Researcher: The starting design is a 78-residue minibinder against small ribosomal subunit protein uS9 from Gemmatimonas aurantiaca.

Target sequence: MSEQIQSVGRRKEAVCRLYLTPGSGKWLVNGRTLGDYFPRPTLVSAIQQPFTLTDTLGRFDVKATIDGGGVSGQAGAVRLAVARALVQVDETNRKKLREFGLLTRDAREVERKKPGRAGARKRFQFSKR

Starting binder: DDIEEFILTIQTYLTMFGKTGNLGQYSREELEEMLEMAIEYKEMLEEERKEDEEEADAIEFQIKLVSRFIAALRKALQ

Folding the sequences together gives this model.
């Protein structure tokens, strides 16, 4: 096996252990494909944003083991783990990943009792360039 | 949960806006929904800034980014 990078991402109760190797963009998440494990396209898009921001989409194979939390928390944990792995690939990624909120702490305490606009759940897909 | 998915969604829009600056492919309805989400997310960031000194500089950058996004959305909706 060539270079393998390992990272951990946590989001609320969800924990993702992630292994990144050079490849063709294949995903294995708890033994399933990315789209099979996360059937909502918005979560898949979110998970892949660190690759998009760093222009590395399709350059790595990903193996992830996820435990705990709900599906959105798990998606957040995976995204954080990807971002952390990409910092290990190239430290210059840290600044932009952090600035775009992709290296946010694994706990977000600002989820106050402010529900208000919660009904604005959107499911668009943002087209890639 | 619902809050987590909201945060993931709006951050995805912000990442793409930060990379491309392009809103021309969205319908008016889509732009209006994005504007509502962006305003709510900015409020959340402002509250987070008060409570997280360690990440304050990154949160400030995100507030500036979402503010530019809101301005661009409002201009597109004129």
């Amino acid at each position: 096996m060539s270079e393998q990078i390992q990272s951990v991402g946590r989001r609320k109760e969800a924990v993702c252990r992630l292994y990144l190797t050079p490849g063709s963009g294949k995903w294995l998440v708890n033994g399933r494909t990315l789209g099979d494990y996360f059937p909502r396209p918005t979560l898949v898009s979110a998970i892949q944003q660190p690759f998009t921001l760093t222009d590395t989409l399709g350059r790595f194979d990903v193996k992830a083991t996820i435990d705990g939390g709900g599906v959105s928390g798990q998606a957040g944990a995976v995204r954080l783990a990807v971002a952390r792995a990409l910092v290990q690939v190239d430290e210059t990624n840290r600044k932009k990943l952090r600035e775009f909120g992709l290296l946010t702490r694994d706990a977000r305490e600002v989820e106050r009792k402010k529900p208000g606009r919660a009904g604005a759940r959107k499911r668009f897909q943002f087209s890639k360039r | 949960d619902d809050i987590e998915e909201f945060i993931l969604t709006i951050q995805t829009y912000l990442t793409m806006f930060g990379k491309t600056g392009n809103l021309g492919q969205y319908s008016r309805e889509e732009l209006e929904e994005m504007l509502e989400m962006a305003i709510e997310y900015k409020e959340m960031l402002e509250e987070e800034r008060k409570e997280d000194e360690e990440e304050a500089d990154a949160i400030e950058f995100q507030i500036k980014l979402v503010s530019r996004f809101i301005a661009a959305l409002r201009k597109a909706l004129q």

How does it sit?

Modeller: All structures and binding outcomes here are computed from models of the complex, not measured. On binder helix 1, L8 nestles against target A46, A75, G76 and R79, while E4 and E5 form salt bridges with target R11 and R40. Helix 2 offers glutamates to target R112 and R117, and helix 3 lies along target R98, E99 and F100.

Researcher: The first step changes the binder's L to M at position 8 and E to D at position 36. Is that a gain or a loss for binding?

Modeller: Seemingly neither; the prediction is a wash. M8 keeps target A46 and A75 but trades G76 and R79 for S72. D36 gains a salt bridge to target R123, and the pose shifts. The starting design remains the incumbent, the best so far, on which each step builds.

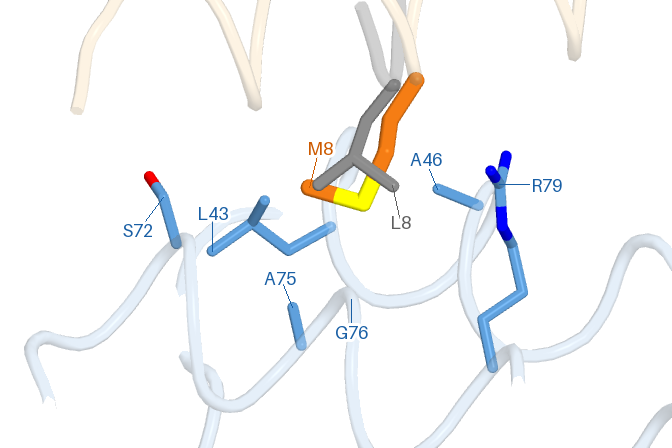
L to M at position 8, with the old side chain gray, the new one orange, and target residues including A46, S72 and A75 blue. In every panel, a dashed line is a polar contact in that particular model; the text follows the consensus of the predictions, so the two can differ.

Researcher: Is T to V at position 12 likely to strengthen binding?

Modeller: No, it is predicted to be neutral. Valine keeps threonine's contacts with target S45 and Q49 and adds A46, while the binder shifts and its L8 loses target G76 and R79. The threonine hydroxyl appears dispensable, but the mutation is not kept.

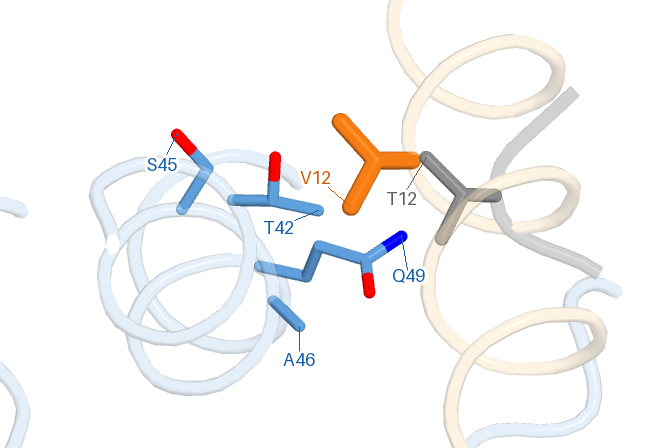
T to V at position 12, beside target S45, A46 and Q49.

Researcher: Does F to L at position 17 enhance affinity over the incumbent?

Modeller: No, predicted affinity is greatly diminished. Neither side chain touches the target steadily, so direct contacts don't explain it. The pose moves, and binder L8 and T12 lose contacts. Perhaps the larger ring supports the binder's own fold.

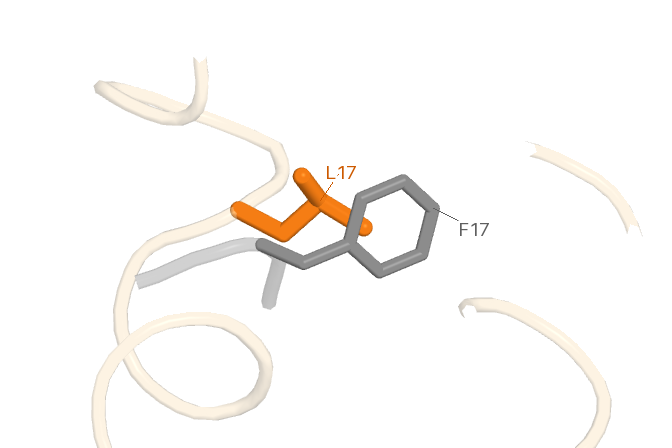
F to L at position 17, with the old binder laid onto the new pose and no target residue near enough to draw.

Researcher: With E to D at position 4, does the design bind less or more avidly?

Modeller: Less avidly, in the model. In a shifted pose, D4 retains the salt bridge to target R11 and adds one to K12. However, it no longer packs against R11 and sits near the negative charge of target E109, which may outweigh the extra bridge.

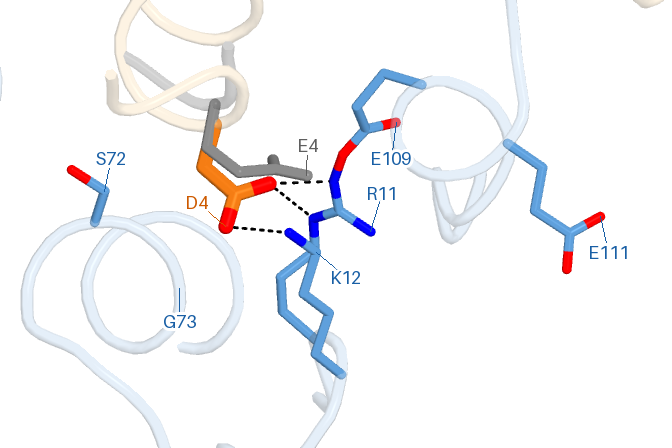
E to D at position 4, with target R11, K12, S72 and E109.

Researcher: Is F to N at position 61 a gain or a loss?

Modeller: A large predicted loss. F61 rests against target E99, whereas the asparagine variant cannot be placed on the target with confidence. A small polar amide probably cannot replace the ring's broad packing surface.

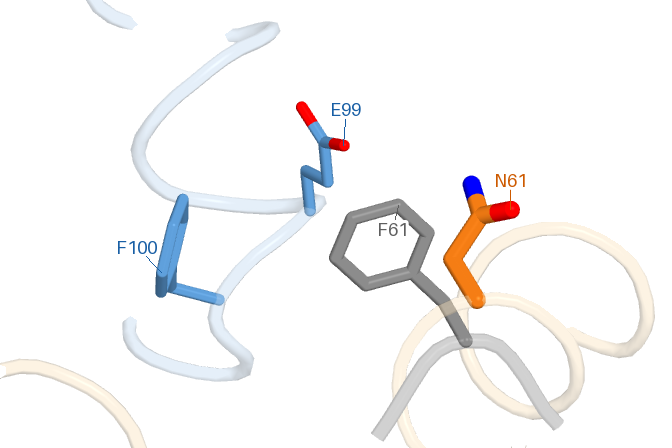
F to N at position 61, near target E99 and F100.

Researcher: Is L to N at position 8 likely to strengthen binding?

Modeller: No, it is expected to weaken it severely. Leucine's packing against target A46, A75, G76 and R79 gives way to a hydrogen bond with the backbone of target S72, and the binder repositions. This alanine- and glycine-lined patch seems to want a nonpolar partner.

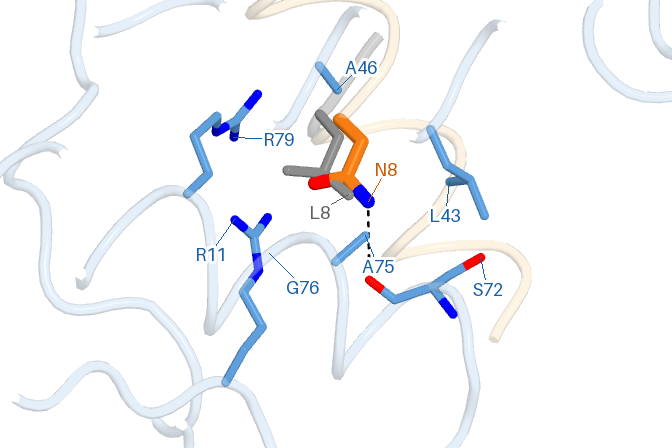
L to N at position 8, among target A46, S72, A75, G76 and R79.

Researcher: Does E to Q at position 51 enhance affinity?

Modeller: Yes, predicted affinity is slightly enhanced, and this becomes the incumbent. E51 forms a salt bridge with target R112, while neutral Q51 has no lasting target contact. The contacts don't explain the gain, though that bridge appears expendable.

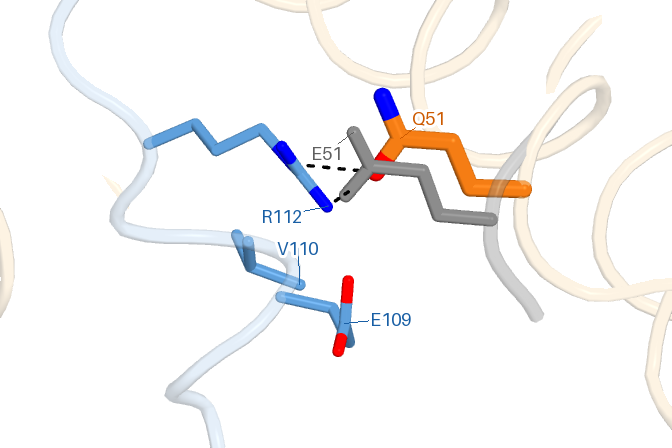
E to Q at position 51, with target E109, V110 and R112.

Researcher: Does T to I at position 15 make it bind less or more avidly?

Modeller: Slightly more avidly, by prediction, so the mutation is carried forward. In the incumbent, T15 touches target Q49 and L53. Isoleucine keeps both and also reaches target F100 and L102. A larger nonpolar side chain plausibly fits this hydrophobic patch better.

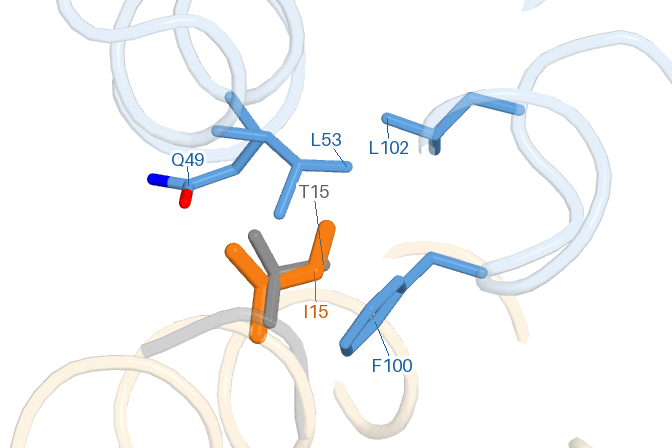
T to I at position 15, with target Q49, L53, F100 and L102.

Researcher: Is I to L at position 3 a gain or a loss?

Modeller: Seemingly neither; computed binding is about level, and the incumbent stays. Although the pose shifts, both isomers lie against target R112, suggesting that this contact is indifferent to where the side chain branches.

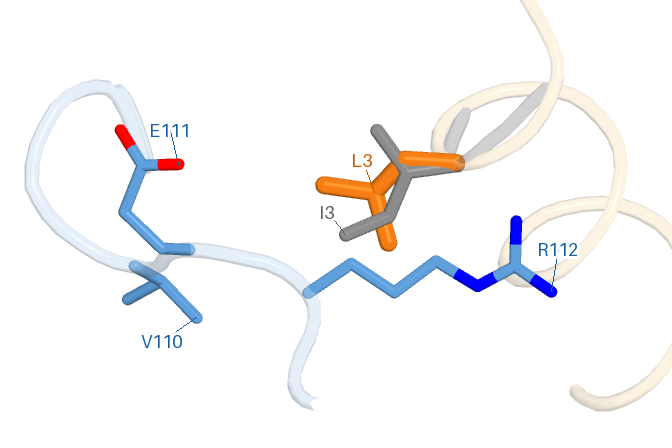
I to L at position 3, beside target V110, E111 and R112.

Researcher: Are G to A at position 18 and E to D at position 36 together likely to strengthen binding?

Modeller: Yes, the prediction is plainly better, and both enter the incumbent. Alanine's methyl meets target F100, where glycine has no steady contact. E36 grazes target A120, while D36 holds nothing consistently. Elsewhere, binder E54 and Q62 gain hydrogen bonds to target R98 and E99, respectively. Alanine's packing and its preference for helices could help, but neither mutation is tried alone, so the credit belongs to the pair.

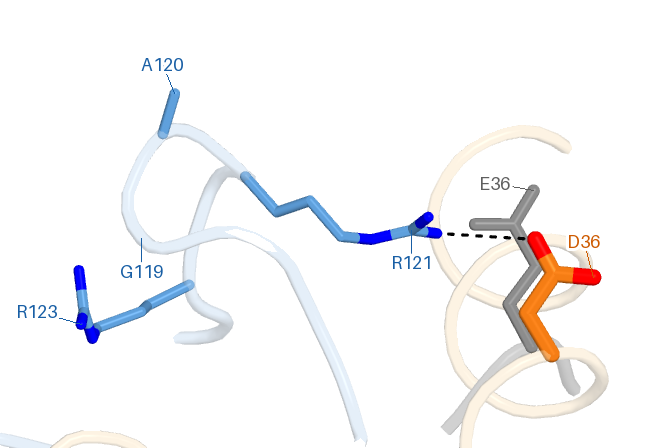
E to D at position 36, near target G119, A120, R121 and R123.

Researcher: Does L to M at position 8, now by itself, enhance affinity over the incumbent?

Modeller: No, modelled affinity is comparable, and leucine stays. Methionine again holds target A46 and A75 while losing G76 and R79 in an altered pose. Set beside the asparagine result, this suggests that nonpolar character matters more here than exact shape.

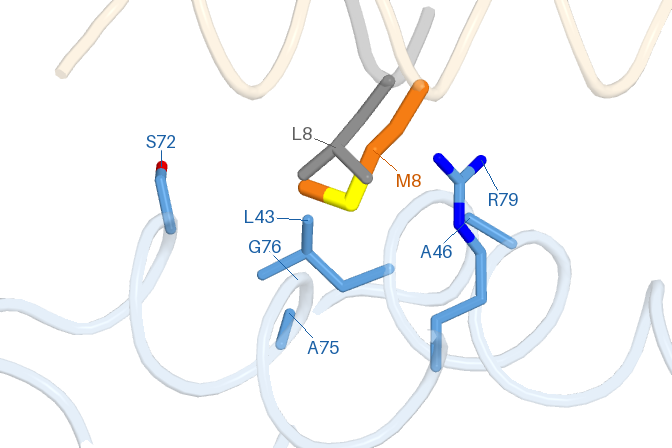
L to M at position 8, with target A46, A75, G76 and R79.

Researcher: With Q to V at position 62, does it bind less or more avidly?

Modeller: Far less avidly, the model predicts. Q62 hydrogen-bonds to the backbone of target E99 and packs against E99 and F100. Valine only brushes that stretch, and the pose changes. Being shorter and lacking an amide, it probably cannot anchor helix 3 in the same way.

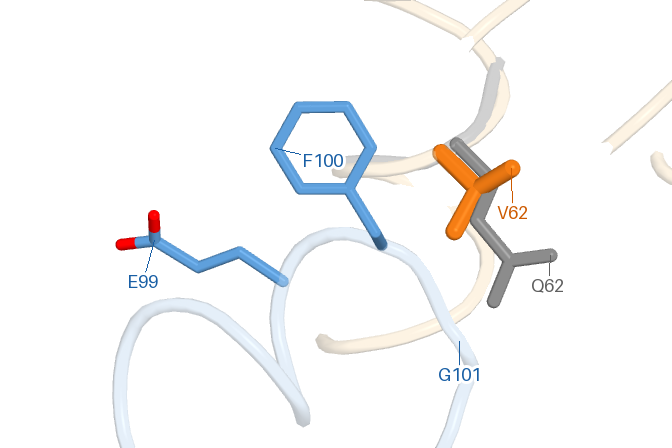
Q to V at position 62, with the old binder laid onto the new pose beside target E99, F100 and G101.

Researcher: Is D to L at position 1, with M to D at position 44, a gain or a loss?

Modeller: A predicted wash, so neither is kept. D1 skims target K12, S72 and G73, whereas L1 makes a backbone hydrogen bond with target R121. D44 forms salt bridges to target K114 and R117, where methionine has no stable contact. But the binder shifts, and its E54 and D57 lose their bonds to target R98, possibly cancelling the gains.

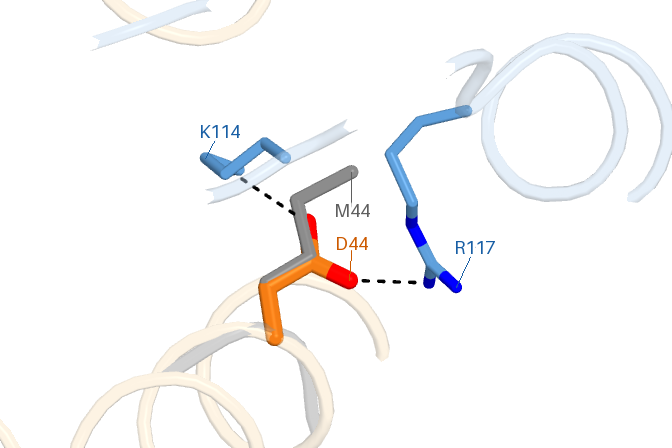
M to D at position 44, with the old binder laid onto the new pose beside target K114 and R117.

Researcher: Is E to Q at position 48 likely to strengthen binding?

Modeller: No, it is expected to be neutral, and the incumbent stands. The side chain exchanges packing against target R108 for V110, so the negative charge here seems unnecessary.

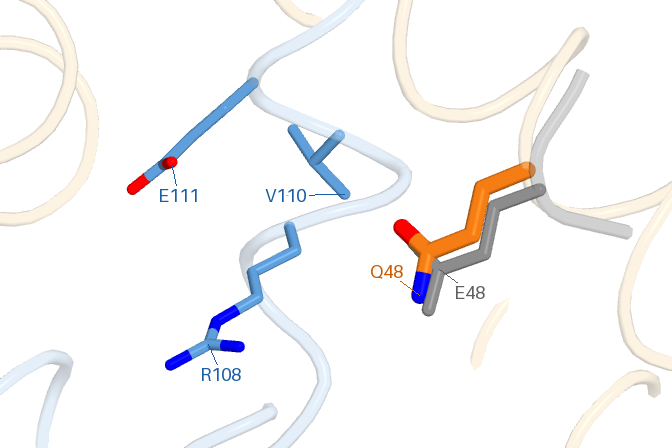
E to Q at position 48, near target R108, V110 and E111.

Researcher: Do E to R at position 48 and F to Y at position 61 enhance affinity?

Modeller: No, predicted affinity is diminished. R48 leaves target R108 for T104, A107 and V110, while Y61 keeps the ring's contacts with target E99 and F100. Binder I15 loses target L53, and binder Q62 loses its hydrogen bond to target E99. Those losses may matter, but neither mutation can be blamed individually.

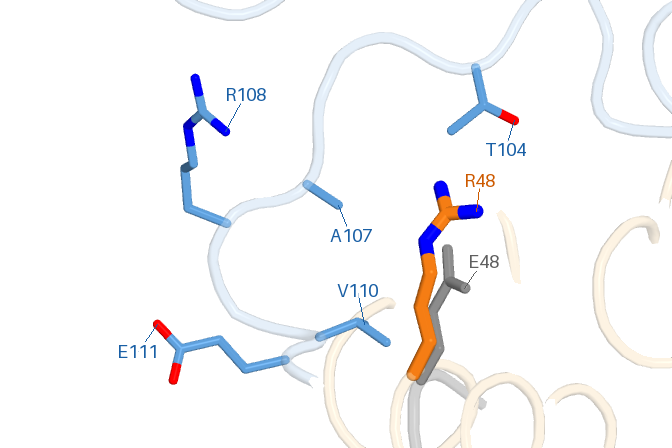
E to R at position 48, with target T104, A107, R108 and V110.

Researcher: Which design is best overall?

Modeller: The one with E to Q at position 51, T to I at position 15, G to A at position 18 and E to D at position 36. Its predicted binding is far better than the starting design's, and its interface is modelled with confidence.

Final binder: DDIEEFILTIQTYLIMFAKTGNLGQYSREELEEMLDMAIEYKEMLEEERKQDEEEADAIEFQIKLVSRFIAALRKALQ

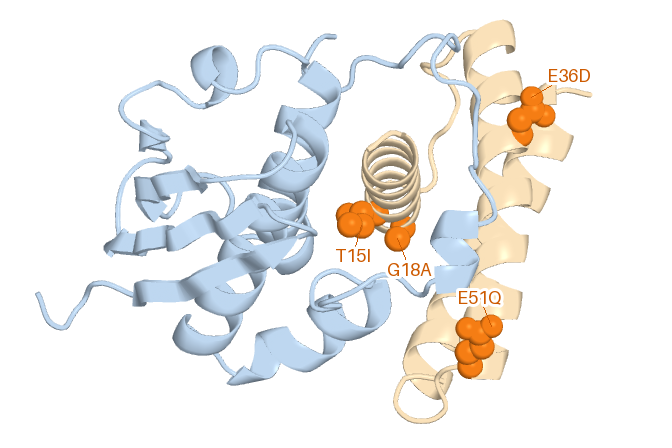
The whole final complex, with the target pale blue, the binder pale orange and side chains that differ from the start as orange spheres.

Researcher: What does this target want from a binder?

Modeller: The predictions favor a nonpolar face on helix 1: leucine or methionine at position 8 against target A46 and A75, and isoleucine at 15 against target L53, F100 and L102. Binder A18, favored together with D36, also meets target F100. On helix 3, they favor phenylalanine at 61 and a hydrogen-bonding glutamine at 62, both against target E99 and F100. Around these, acidic binder residues pair with target R11, R40 and R98, with glutamate preferred to aspartate at position 4.

They disfavor asparagine at binder position 8 or 61, valine at 62, the combination of R48 and Y61, and leucine in place of F17, even though that ring has no steady target contact. Extra salt bridges do not reliably improve predicted binding, so the packing and the Q62 hydrogen bond look like the features to preserve first.